# Fitting a minibinder to the helices of a bacterial S23 ribosomal protein

A helical protein surface sets a mixed chemical problem. At this site on the bacterial S23 ribosomal protein, aromatic and aliphatic side chains lie among charged and polar ones. A binder has to cover the greasy parts while compensating any polar group it takes away from water.

Here a 65-residue minibinder changes one replacement at a time, and each candidate is compared with the baseline, the best design so far. None of these binders has been made or tested; all structures and binding effects are predictions.

Target sequence: MNYFKELKVWQKAIDLVTDTYLKSMTFPKEEIYGLTSQIRRSAVSVPSNIAEGCGRKSNKDFSNFLGIALGSAFEFETQLIICKNIDYINAIDFQKLEEEVHYIQNMIIKLQSTL

Starting binder: GKHLDMTREEMVELVKKQIEKLEKEGDDDAKFYRNFLKVIQAYPDDPNAQMLLLFVAAVTIMRNQ

The two are predicted to dock like this:
């Protein structure tokens, strides 16, 4: 198992979380327990499940946690599209976050294919 | 597993020391830790951010061993 490649996808997933918290700071306060909480939780689930998978002994278990992380990355993207459609995120910030999550989705898929 | 017996303040200090180390080494990973620390300090009561701090602290300890 290539520890450095796994660390890089995990670091990228943490960067997504960081950017999500920073960009969601300006969301309306009524969303604190709604969309703001939901998108932050989806973002956090990505690196959390990658890390959980890295702690597993079998490639099957690792691949299963990567599948959960990938699902969380698609959930995040769905919530991000909603945020753009209701004008919580401008086009520039949306494009940046979408590129970040697409990169992570692709890295997870590539990593799964090696297992 | 991973059993961190560290307070939140100890983990924050660990991250700060990691930033100093990486900057002295010219390691671009310092930017990752700086951006992460910004979020952790802005959201001290967010349970998702606290969970990430635990993971980042654990990885940092392992990296330095």

## Helices 2 and 3 against the target's Trp10 and Ile14

The starting binder has no reliable placement on the target, so its Phe55, in helix 3, has no assignable contacts. What does p.Phe55Thr do?

Result: The modelled interface improves greatly, and this candidate becomes the baseline. Thr55 rests against the target's Trp10 and hydrogen-bonds to its Ser48. A small side chain with both a methyl and a hydroxyl probably suits this partly polar spot.

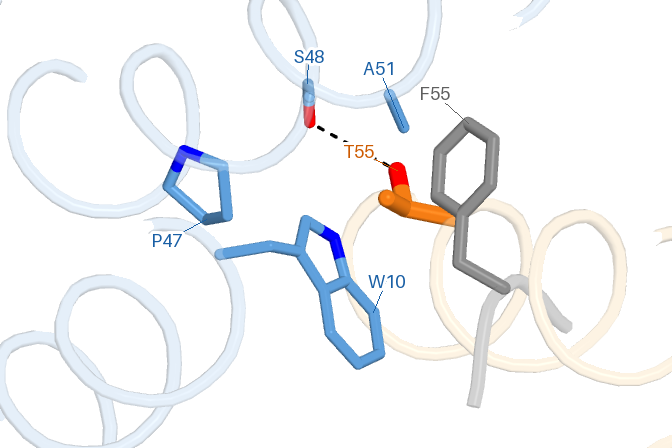
The p.Phe55Thr replacement, with the old side chain gray, the new one orange, and target residues Trp10, Pro47, Ser48 and Ala51 blue. Here and below, any dashes link polar atoms that lie close in one sampled model; a bond that most other predictions lack is treated as absent in the text.

In binder helix 2, Phe32 lies against the target's Trp10, Gln11 and Ile14. How does p.Phe32Asn fare?

Result: Computed binding goes down sharply. Asn32 only grazes target Asp15, and a new contact between binder Tyr43 and target Arg40 does not compensate. Lost nonpolar contact is the likely cost.

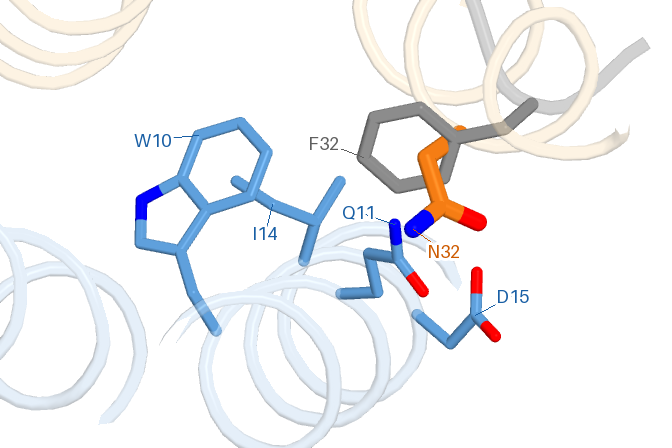
Binder p.Phe32Asn beside target Trp10, Gln11, Ile14 and Asp15.

Leu52, in binder helix 3, meets the target's Ile14, Val17 and Val44. What follows from p.Leu52Phe?

Result: The predicted effect is negative. The ring reaches the same residues, but binder Thr55 loses contact with target Trp10, suggesting that the extra bulk shifts the helix.

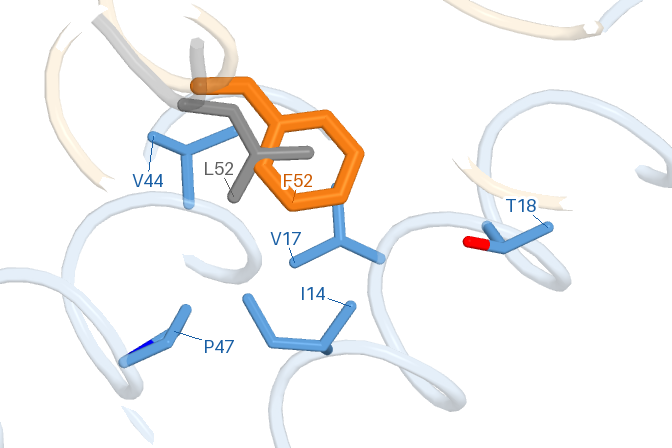
Binder p.Leu52Phe among target Ile14, Val17, Thr18, Val44 and Pro47.

Binder Thr55 engages the target's Trp10 and Ser48. What happens with p.Thr55Leu?

Result: This replacement is expected to reduce affinity greatly. Leu55 touches target Ser48 and Ala51, without the hydrogen bond or the Trp10 contact. Binder Met51 also leaves target Val44, although binder Tyr43 gains packing and a hydrogen bond with target Arg40. Both leucine and phenylalanine may be too large here, and neither offers a hydroxyl.

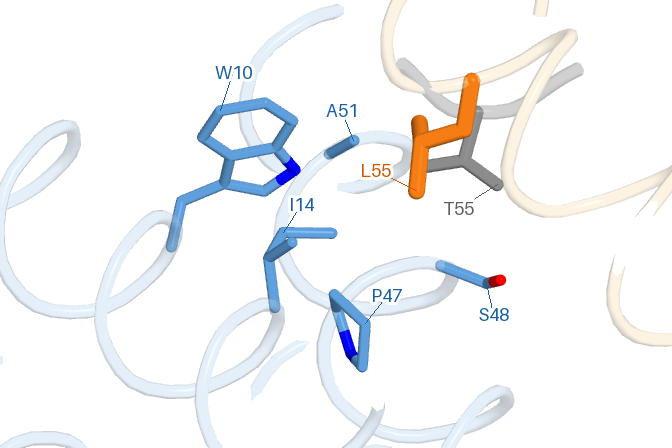
Binder p.Thr55Leu with target Trp10, Ile14, Pro47, Ser48 and Ala51.

Next along the helix, binder Val56 sits against the target's Trp10 and Ile14. What is the effect of p.Val56Glu?

Result: The modelled interface deteriorates severely, and the binder can no longer be placed with confidence. Burying a carboxylate against these hydrophobic side chains is probably too costly.

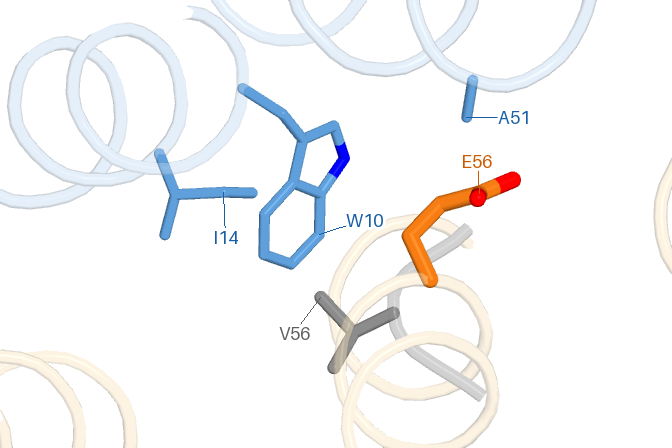
Binder p.Val56Glu near target Trp10, Ile14 and Ala51.

Met51, also in binder helix 3, contacts target Val44. Does p.Met51Gln change anything?

Result: Computed binding is about the same, so the baseline keeps methionine. Gln51 also lies against Val44, and its similar length may be all this contact needs.

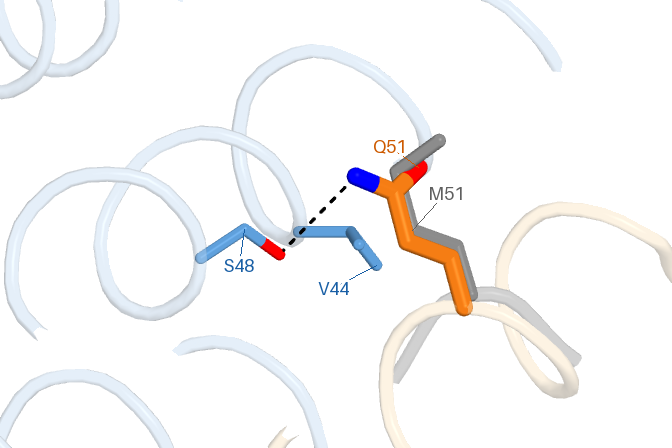
Binder p.Met51Gln next to target Val44 and Ser48.

## The loops and the face of helix 2

The binder's loop residue Tyr43 leans on target Tyr21. How does p.Tyr43Asp compare?

Result: It is expected to hurt badly, leaving no dependable bound arrangement. A short, charged side chain presumably cannot replace the broad surface of an aromatic ring.

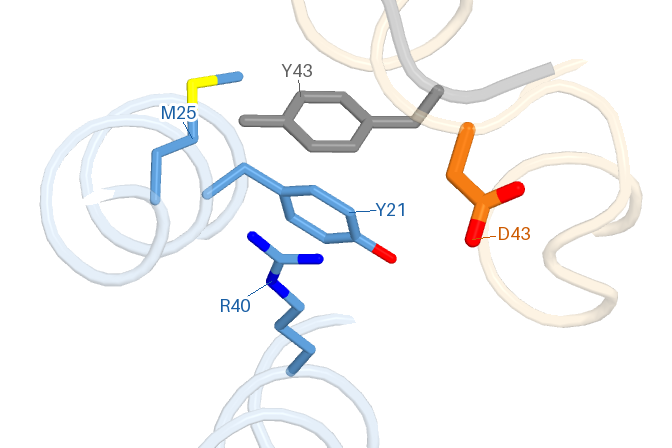
Binder p.Tyr43Asp with target Tyr21, Met25 and Arg40.

Lys2, in the binder's N-terminal loop, has no consistent partner on the target. What comes of p.Lys2Ile?

Result: Computed binding goes up, and Ile2 joins Thr55 in the baseline. It only brushes the target's Ser48, Ala51 and Glu52, contacts too faint to explain the gain well.

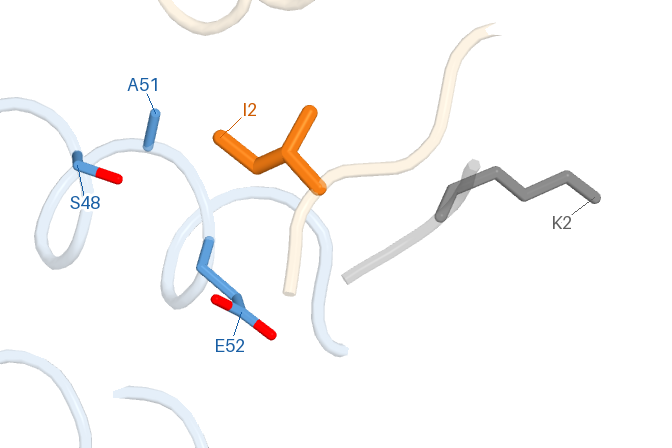
Binder p.Lys2Ile near target Ser48, Ala51 and Glu52, with the old binder laid onto the new pose.

Binder Phe32 still covers the target's Trp10, Gln11 and Ile14. What does p.Phe32Lys bring?

Result: The modelled interface deteriorates. Lys32 forms a salt bridge with target Asp15, and binder Val39 and Tyr43 gain contacts with target Tyr21 and Arg40, respectively. However, binder Leu52 and Val56 lose target Ile14, and binder Asn48 loses Arg40. The charge pair apparently does not repay the lost packing.

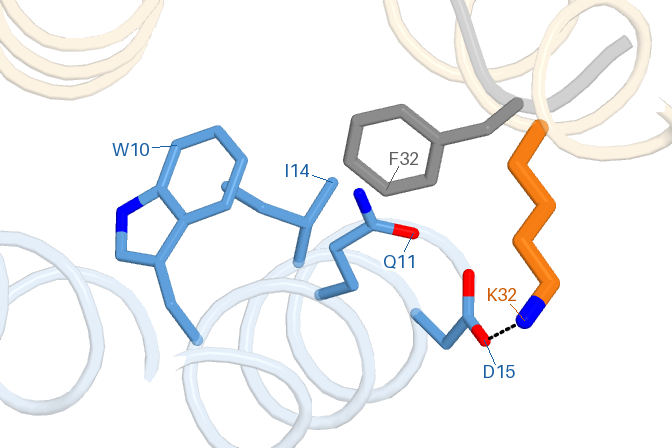
Binder p.Phe32Lys facing target Trp10, Gln11, Ile14 and Asp15.

And if the same ring, with the same partners, gives way to threonine in p.Phe32Thr?

Result: The predicted effect is neutral, and Phe32 stays. Thr32 touches target Ile14 and hydrogen-bonds to target Asp15. Other contacts shift as with lysine, except that binder Leu52 keeps Ile14. Better coverage of Ile14 may be what separates threonine from lysine and asparagine.

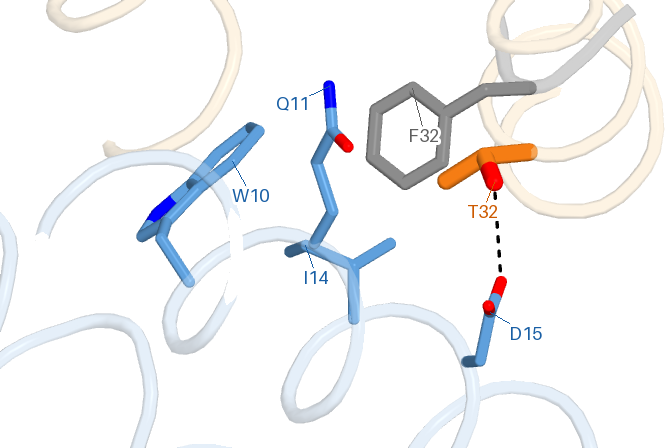
Binder p.Phe32Thr alongside target Trp10, Gln11, Ile14 and Asp15.

The binder's loop residue Asp46 touches and hydrogen-bonds to target Tyr21 and forms a salt bridge with target Arg40. Where does p.Asp46His lead?

Result: Computed binding goes down steeply, and the binder's position becomes uncertain. Histidine is bulkier and lacks the negative charge, so it probably cannot reproduce this polar arrangement.

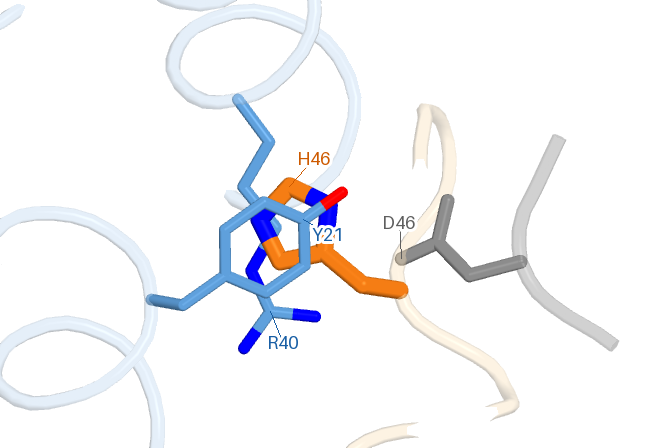
The p.Asp46His candidate laid onto the earlier design's pose, with target Tyr21 and Arg40.

Phe36, in binder helix 2, makes only glancing contact with the target's Ile14 and Thr18. What about p.Phe36Ala?

Result: This replacement is expected to enhance affinity greatly and enters the baseline. Ala36 touches the same residues just as lightly, but its neighbours rearrange. Binder Tyr33 gains target Trp10, binder Phe32 trades target Trp10 and Ile14 for Asp15, and binder Val39 moves from target Thr18 to Tyr21. Removing the ring may let helix 2 settle more comfortably.

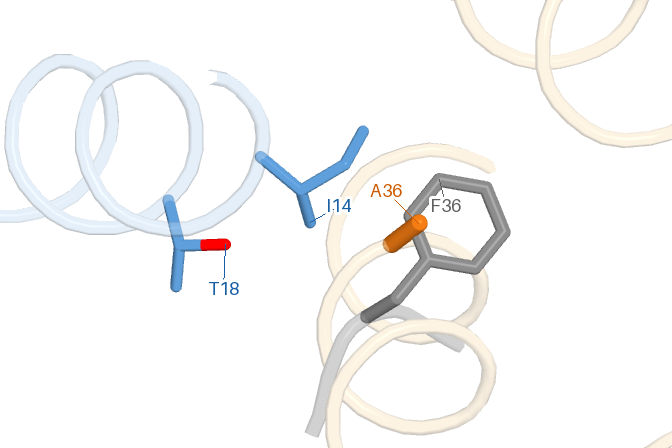
Binder p.Phe36Ala opposite target Ile14 and Thr18.

## The helix ends and the target's aromatic side chains

Near the end of binder helix 3, Arg63 lies against target Tyr3. How does the design respond to p.Arg63Ala?

Result: Computed binding hardly moves, and the baseline stands. Ala63 skims Tyr3, while binder Tyr33 loses target Trp10. Neither original contact appears essential.

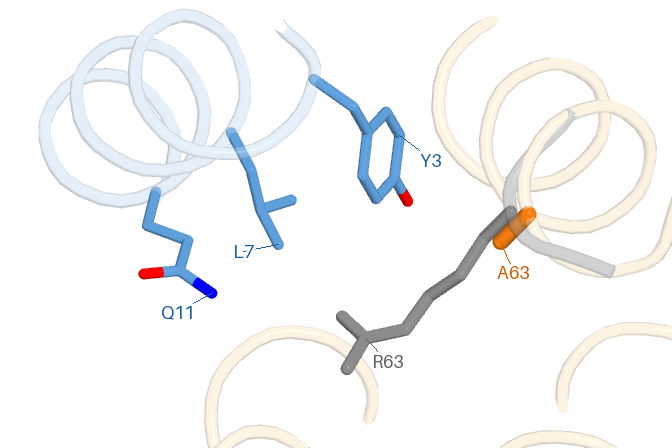
Binder p.Arg63Ala with target Tyr3, Leu7 and Gln11.

Early in binder helix 2, Asp29 hydrogen-bonds to target Gln11. What does p.Asp29Ala do?

Result: The modelled interface is about as good as before, so aspartate stays. Ala29 keeps only a faint contact with Gln11, and binder Phe32 regains target Ile14. The hydrogen bond may be worth little where water can stand in for it.

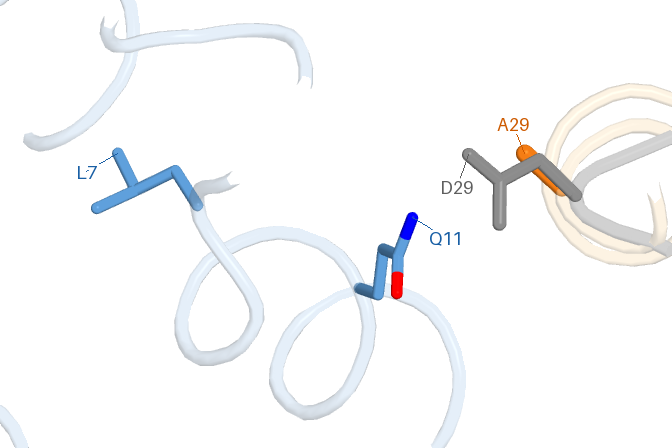
Binder p.Asp29Ala beside target Leu7 and Gln11.

Binder Tyr33, in helix 2, rests on target Trp10. How does p.Tyr33Phe perform?

Result: No real change in affinity is expected, and tyrosine is retained. Phe33 keeps the Trp10 contact and binder Phe32 again reaches target Ile14. The hydroxyl seems dispensable.

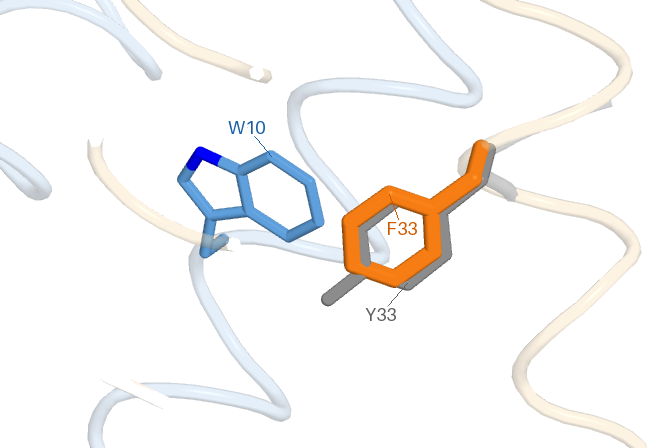
Binder p.Tyr33Phe against target Trp10.

Back at binder Arg63 and its contact with target Tyr3, what is the effect of p.Arg63Leu?

Result: Predicted binding stays level, leaving the baseline as it is. Leu63 lightly touches the target's Tyr3 and Leu7. With arginine, alanine and leucine faring alike, this position probably contributes little.

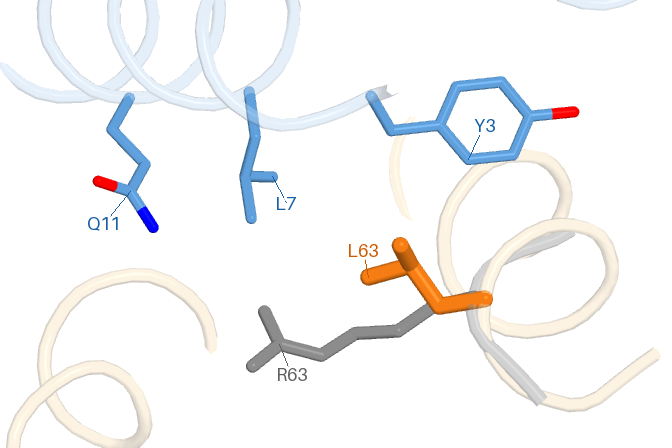
Binder p.Arg63Leu near target Tyr3, Leu7 and Gln11.

Its neighbour in the binder, Met62, sits against the target's Ala51 and Cys54. What happens with p.Met62Gln?

Result: The candidate is expected neither to help nor to hurt, and methionine remains. Gln62 keeps the Cys54 contact and hydrogen-bonds to the backbone of Ala51, plausibly an even trade for the lost packing.

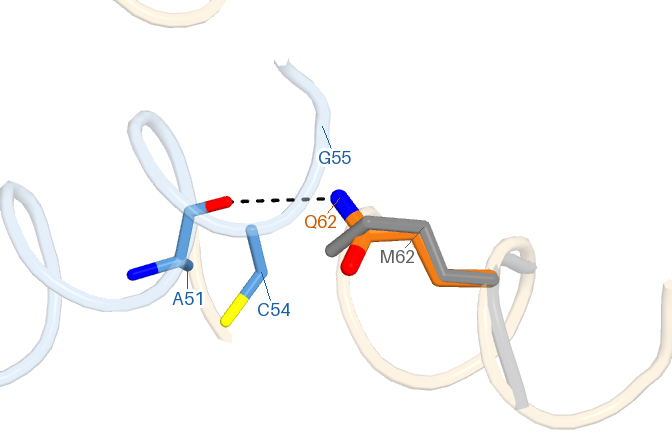
Binder p.Met62Gln with target Ala51, Cys54 and Gly55.

In the current baseline, binder Asp46 hydrogen-bonds to target Tyr21. How does p.Asp46Val fare?

Result: The predicted effect is strongly negative, with no trustworthy placement of the binder. Valine's side chain cannot form that hydrogen bond. Taken with histidine, this suggests that the loop depends on aspartate's particular shape and polarity.

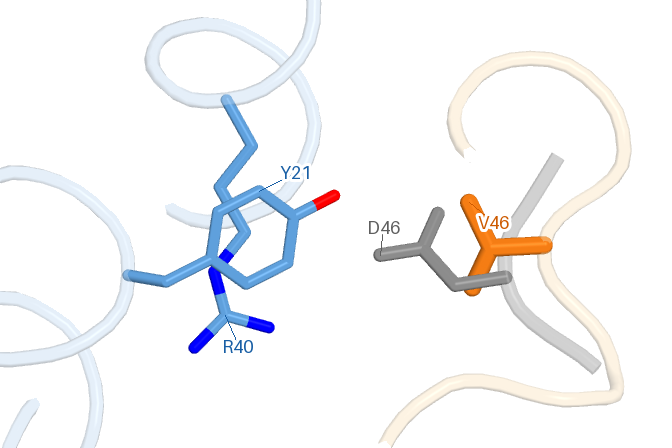
The p.Asp46Val candidate overlaid on the earlier design's pose, beside target Tyr21 and Arg40.

The ring of binder Tyr33 contacts target Trp10. What changes with p.Tyr33Arg?

Result: Computed binding is essentially unchanged, and the replacement is not carried forward. Arg33 only just reaches Trp10, and binder Tyr43 loses target Arg40. An aromatic ring at position 33 appears optional.

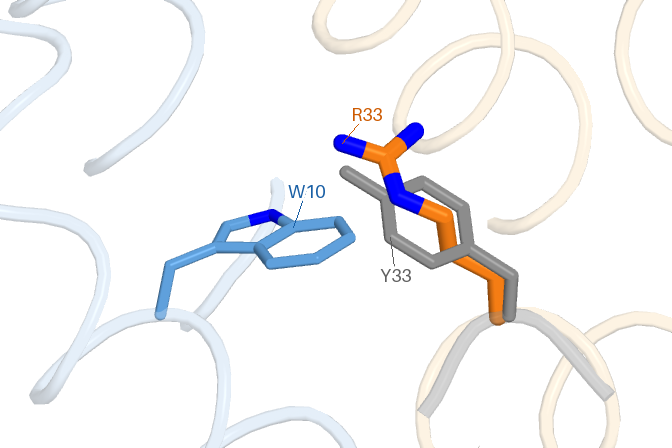
Binder p.Tyr33Arg next to target Trp10.

## The interface as a whole

The best design is p.Lys2Ile/p.Phe36Ala/p.Phe55Thr. Its computed binding is far better than that of the start, and its interface is predicted with confidence.

Final binder: GIHLDMTREEMVELVKKQIEKLEKEGDDDAKFYRNALKVIQAYPDDPNAQMLLLTVAAVTIMRNQ

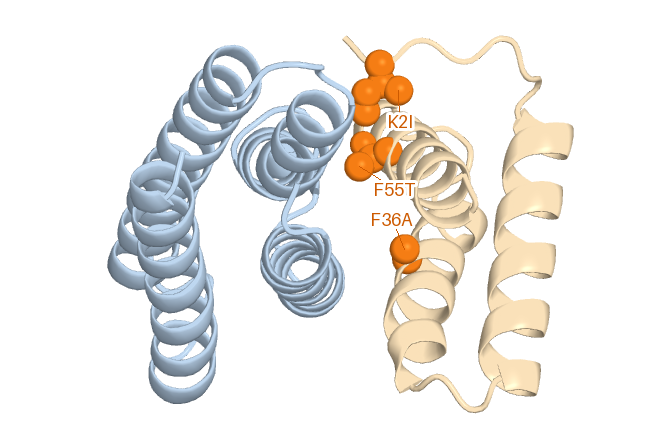
The final complex, with the target pale blue, the binder pale orange, and side chains that differ from the start as orange spheres.

The predictions favor a binder whose helix 3 fits closely over the target's Trp10, Val17 and Val44. Binder position 55 does best with a small threonine that touches target Trp10 and Pro47 while hydrogen-bonding to Ser48. Beside it, the binder's aliphatic Leu52 and Val56 are preferred over a ring at 52 or a negative charge at 56. Around the target's Tyr21 and Arg40, the models favor a binder loop with aromatic Tyr43 and hydrogen-bonding Asp46.

Elsewhere on the binder, they favor a small residue at 36 and isoleucine over lysine at 2. Position 32 accepts phenylalanine or threonine better than lysine or asparagine, at least while Phe36 is present. Positions 29, 33, 51, 62 and 63 tolerate the replacements tried. The predictions argue most strongly against large hydrophobic side chains at 36 and 55, acidic ones at 43 and 56, asparagine at 32, and giving up the aspartate at 46.